Q: What chemical problem does this site pose for a binder?

A: The target is a phospholipid-binding protein from Myxococcota, possibly just one domain of it. The site is mostly loops, mixing charged groups and exposed backbone with aromatic rings and prolines, so a binder has to suit polar and greasy surfaces lying side by side. All structures and outcomes here are computed, not measured.

Q: The target sequence is: MLTLGIVALGGCTKPPLAPRLAAGVGQAASITVTSPAFGGGKAIPIDNTCDGKDLFPELVISSPPDGTKSLLVIVEDPDTSSGTFTHMVAFGLSPELRKIPGGETLAGAGDDARYGLNDYQSVRYAGPCPPHGEMHRYQFRVIALDTMPKIAEGAPRARVDEAIDGHILGEGVLTGTFGH

The starting design, a 64-residue minibinder, is: MTVIQEYLLVRFIRRFEKKYKKLNKKQKKEFDKKKKELVEALPEQFTFEELEEEVEKVIDELLK

Does R11T in the binder improve or worsen predicted binding?

A: It worsens it greatly. R11, in the first helix, forms a salt bridge with the target's D54, hydrogen-bonds to the G127 backbone and lies against Y120, A126 and C129, despite the like charge of R124 nearby. With threonine, no reliable bound structure emerges, probably because it lacks both the reach and the charge.

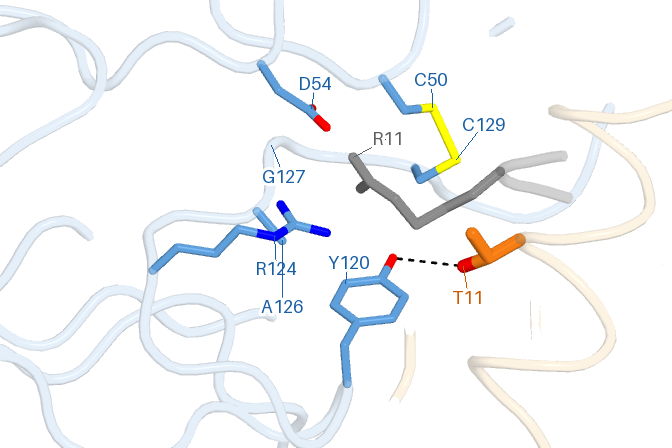
R11T is shown with the old side chain gray, the new one orange and target residues, including D54, Y120 and R124, blue. Only one of the repeated predictions is pictured each time, with dashes for its possible hydrogen bonds; the description keeps to bonds found in a majority of the models.

Q: Does the F48D variant retain less affinity than the best design so far?

A: Yes, far less is predicted. F48, in the third helix, rests against the target's S122 and R124. Aspartate might in principle pair with that arginine, but the complex becomes uncertain, suggesting that the ring's broad surface matters more.

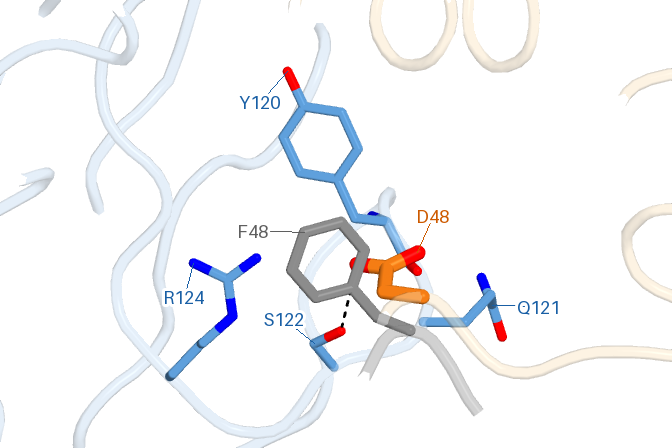
F48D is shown with target residues Y120, S122 and R124.

Q: Compared with the best design so far, does R11Y have improved binding?

A: No, predicted binding declines, though less than with threonine. Again there is no dependable pose. Tyrosine offers bulk but cannot replace the salt bridge to the target's D54, so size alone seems insufficient.

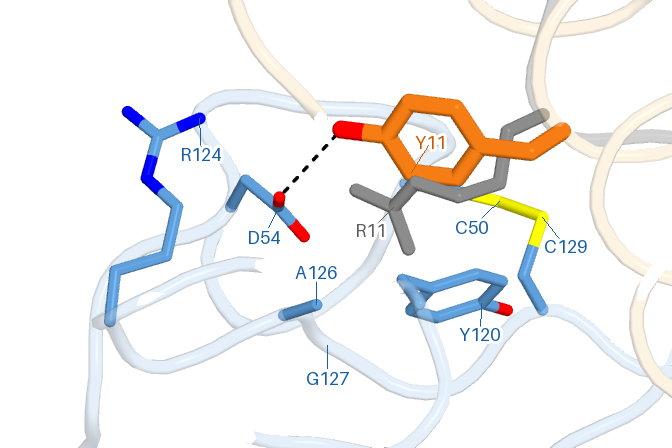
R11Y is shown with target residues D54, Y120 and C129.

Q: Does I4T help or hurt?

A: Neither; it looks neutral in the prediction. I4, early in the first helix, only grazes the target's F85 and D119. Threonine hydrogen-bonds to the D119 backbone and meets Y120, perhaps just repaying the cost of taking a hydroxyl out of water. The starting design stays.

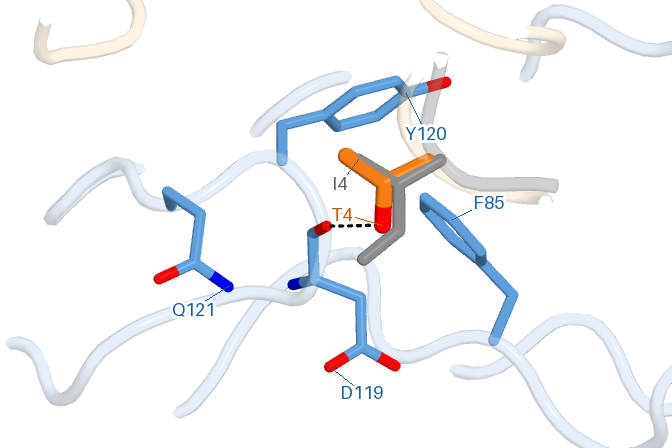
I4T is shown with target residues F85, D119 and Y120.

Q: Does Y7H lose affinity?

A: No, it is predicted to hold more, and becomes the best design so far. Y7, in the first helix, touches the target's T80, F85, Y120 and P131. Histidine keeps T80 and F85 and adds a hydrogen bond to S82.

The smaller ring may let the helix settle differently. Binder I4 now meets the target's Q121, and binder R14 gains C129 and a hydrogen bond to the P130 backbone. Meanwhile, binder V10 loses C129 and R11 loses its bond to G127.

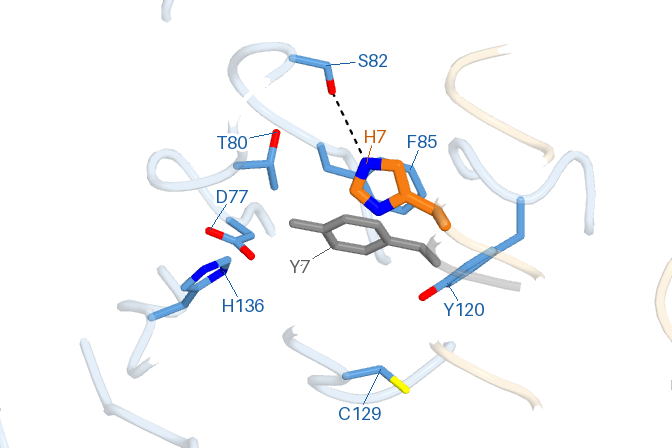
Y7H is shown with target residues T80, S82, F85 and Y120.

Q: Does H7V improve on that design?

A: No, predicted binding falls sharply. The binder can no longer be placed with confidence. Valine cannot hydrogen-bond to the target's S82, but tyrosine manages without that bond, so losing a ring against T80 and F85 may also matter.

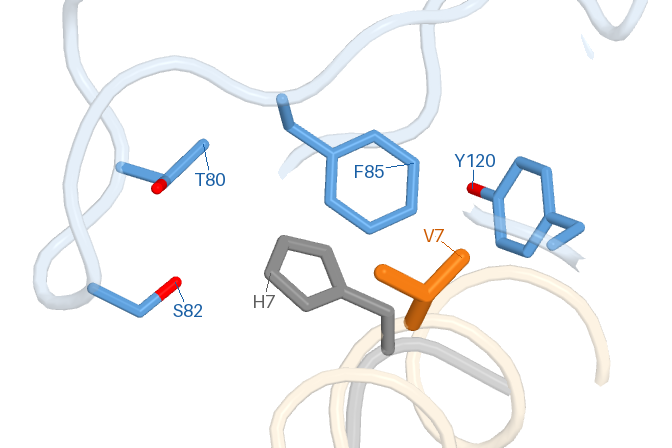
H7V, laid onto the earlier design's pose, is shown with target residues T80, S82 and F85.

Q: Is E49Q better or worse?

A: Neither, by prediction. In the best design so far, E49 in the third helix hydrogen-bonds to the target's S122, while glutamine merely brushes it. That bond appears to contribute little, and glutamate stays.

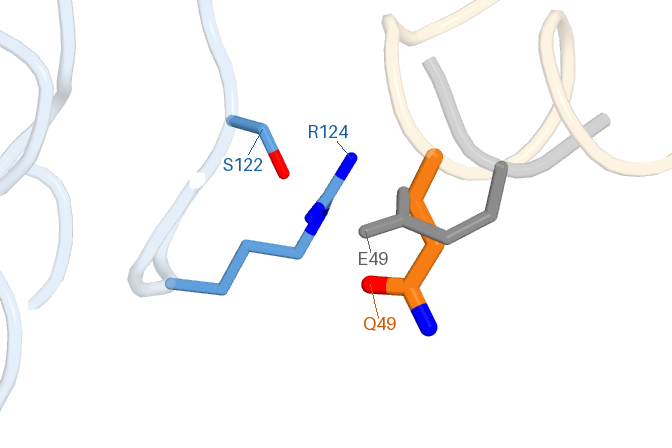
E49Q is shown with target residues S122 and R124.

Q: Does the L42Y variant retain less affinity?

A: No, its predicted affinity is higher, and it is carried forward alongside Y7H. L42 sits in a binder loop with no lasting target contact. Tyrosine hydrogen-bonds to the backbone of the target's Y120 and Q121, plausibly because its longer, hydroxyl-tipped side chain spans the gap. Binder E49 loses its bond to S122, but the net result is still a gain.

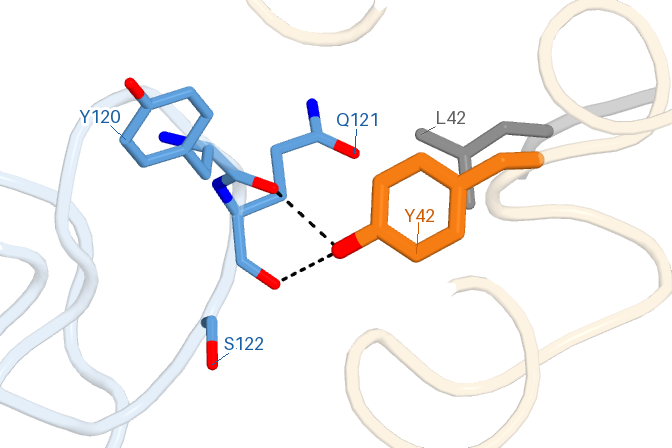
L42Y is shown with target residues Y120, Q121 and S122.

Q: Is binding improved with I4L?

A: Yes, modelled binding improves, and this substitution is kept too. Both side chains lie against the target's Y120 and Q121, so the contacts alone don't explain it. Leucine may fit more snugly, and it generally favors a helix more than isoleucine or threonine, which branch next to the backbone.

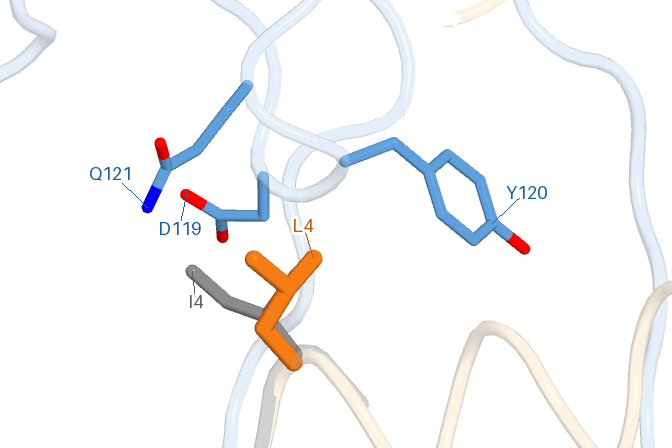
I4L is shown with target residues D119, Y120 and Q121.

Q: Does P43V strengthen or weaken binding?

A: It weakens it in the prediction. Proline and valine both just skim the target's Q121, which leaves the loss unexplained. Proline's rigid backbone may hold the binder loop so that neighboring Y42 is well placed.

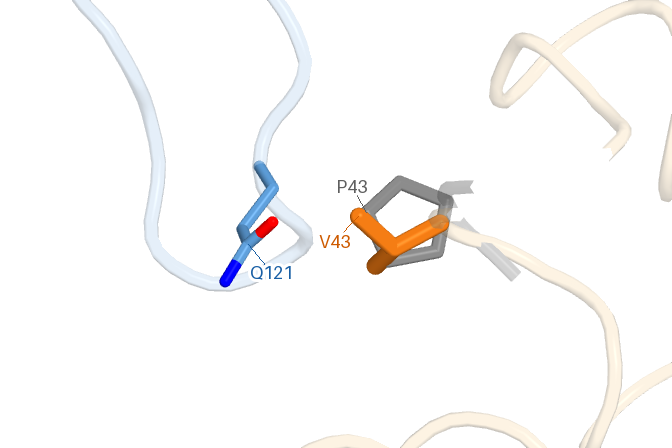
P43V is shown with target residue Q121.

Q: Does R15L give up any affinity?

A: No, predicted affinity is about the same. R15, in the first helix, lies against the target's C50 and hydrogen-bonds to the backbone of C50 and G52. Leucine keeps only the contact with C50, suggesting those bonds are dispensable. With no gain, arginine stays.

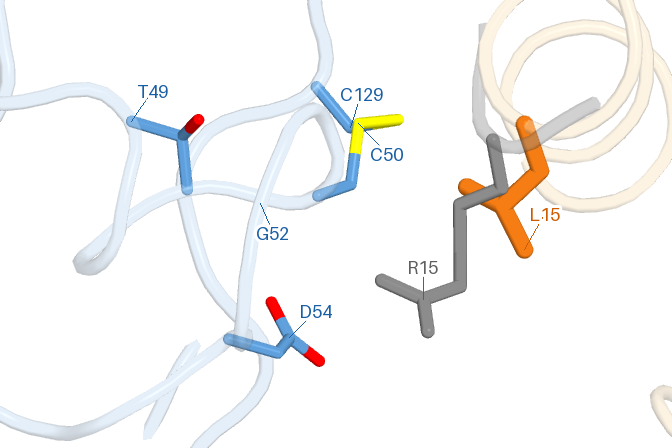
R15L is shown with target residues C50 and G52.

Q: Against the best design so far, does F48N bind better?

A: No, it is predicted to bind far worse. F48 now covers the target's Y120, S122 and R124. Asparagine instead hydrogen-bonds to S122 and the Y120 backbone, while binder Y42 loses both its backbone bonds and binder E49 loses a salt bridge with the target's R124. As with aspartate, a small polar group seems a poor replacement for the ring, which may also support its neighbors.

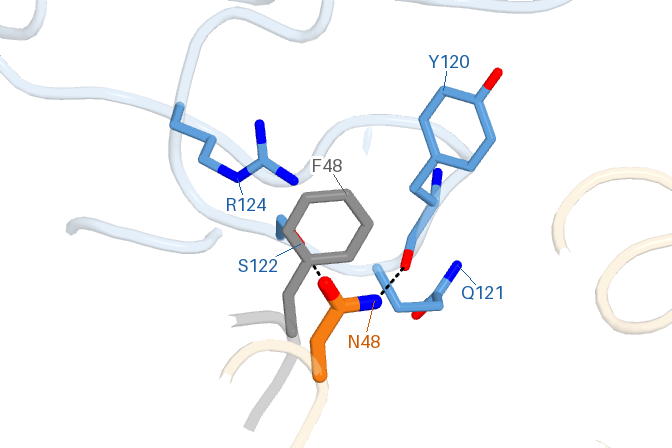
F48N is shown with target residues Y120, S122 and R124.

Q: Does P43S improve or worsen binding?

A: It worsens predicted binding greatly. Serine loses proline's faint touch on the target's Q121, hardly enough to explain the drop. Valine and serine both free the backbone, and flexible serine faring worse fits the idea that proline shapes this loop.

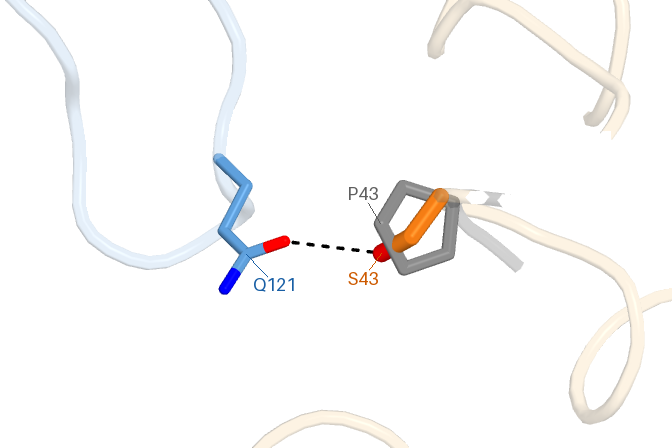
P43S is shown with target residue Q121.

Q: Does the E17P variant hold less affinity?

A: Yes, much less is expected. E17 makes only glancing contact with the target's H132, and proline makes no consistent contact. The likelier cause is internal: proline lacks the backbone NH that a helix needs, and may distort the one carrying R11 and R14.

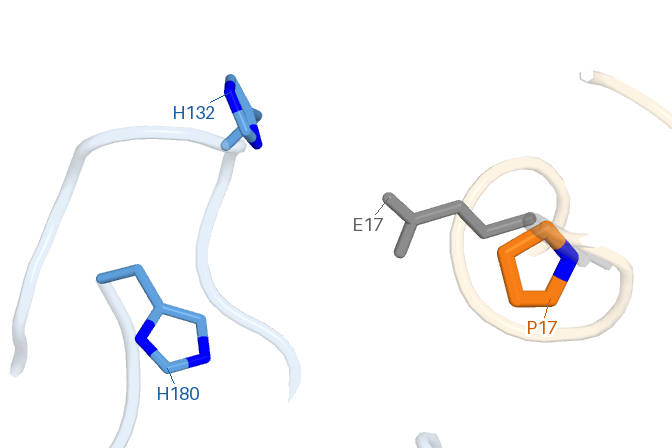
E17P is shown with target residues H132 and H180.

Q: Does R15Y improve on the best design so far?

A: No, computed binding declines steeply. Tyrosine loses the bonds to the target's C50 and G52 backbone and scarcely reaches C50. Leucine gives up the same bonds harmlessly, so the rigid ring probably fits badly where a flexible aliphatic chain can rest on C50.

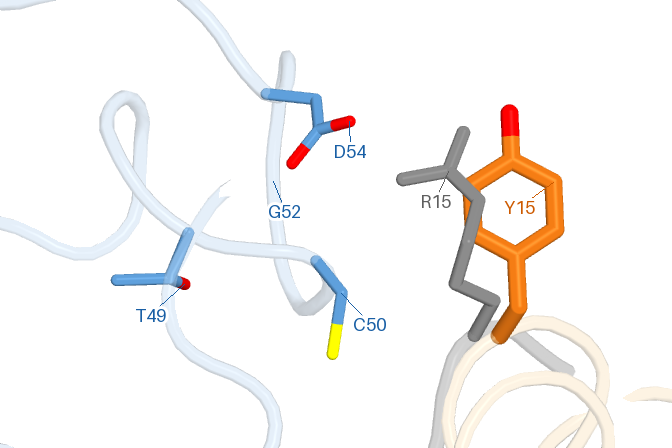
R15Y is shown with target residues C50, G52 and D54.

Q: Which design is best overall?

A: The one with I4L+Y7H+L42Y, which has a confidently modelled interface and is predicted to bind far better than the start. Its sequence is: MTVLQEHLLVRFIRRFEKKYKKLNKKQKKEFDKKKKELVEAYPEQFTFEELEEEVEKVIDELLK

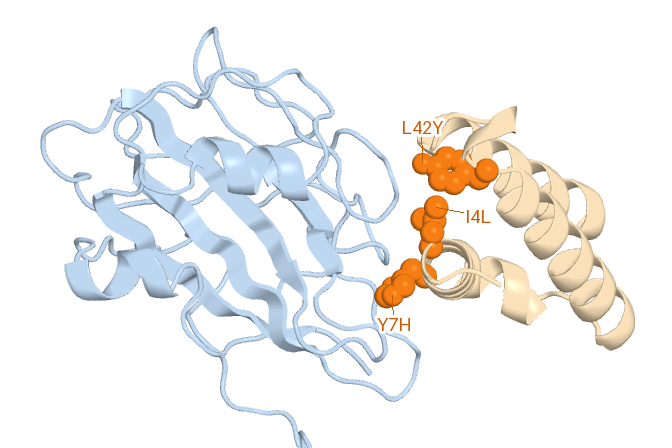
The whole final complex is shown with the target pale blue, the binder pale orange and the side chains that differ from the start as orange spheres.

Q: What does this target want from a binder?

A: The predictions favor a first helix that presents leucine at 4 to the target's Y120 and Q121, a small hydrogen-bonding ring at 7 to T80, S82 and F85, and arginine at 11 to D54. Binder R14 pairs with the target's D51 and L8 meets its Y120, though neither is varied here. Position 15 accepts arginine or leucine against the target's C50.

Beyond that helix, they favor tyrosine at 42 to reach the target's Y120 and Q121 backbone, proline at 43, and phenylalanine at 48 across Y120, S122 and R124. Position 49 looks more forgiving.

They disfavor valine at 7, threonine or tyrosine at 11, tyrosine at 15, proline within the helix at 17, valine or serine at 43, and small polar residues at 48. An added hydrogen bond is no guarantee of a predicted gain, especially when it costs the surface contact of a ring.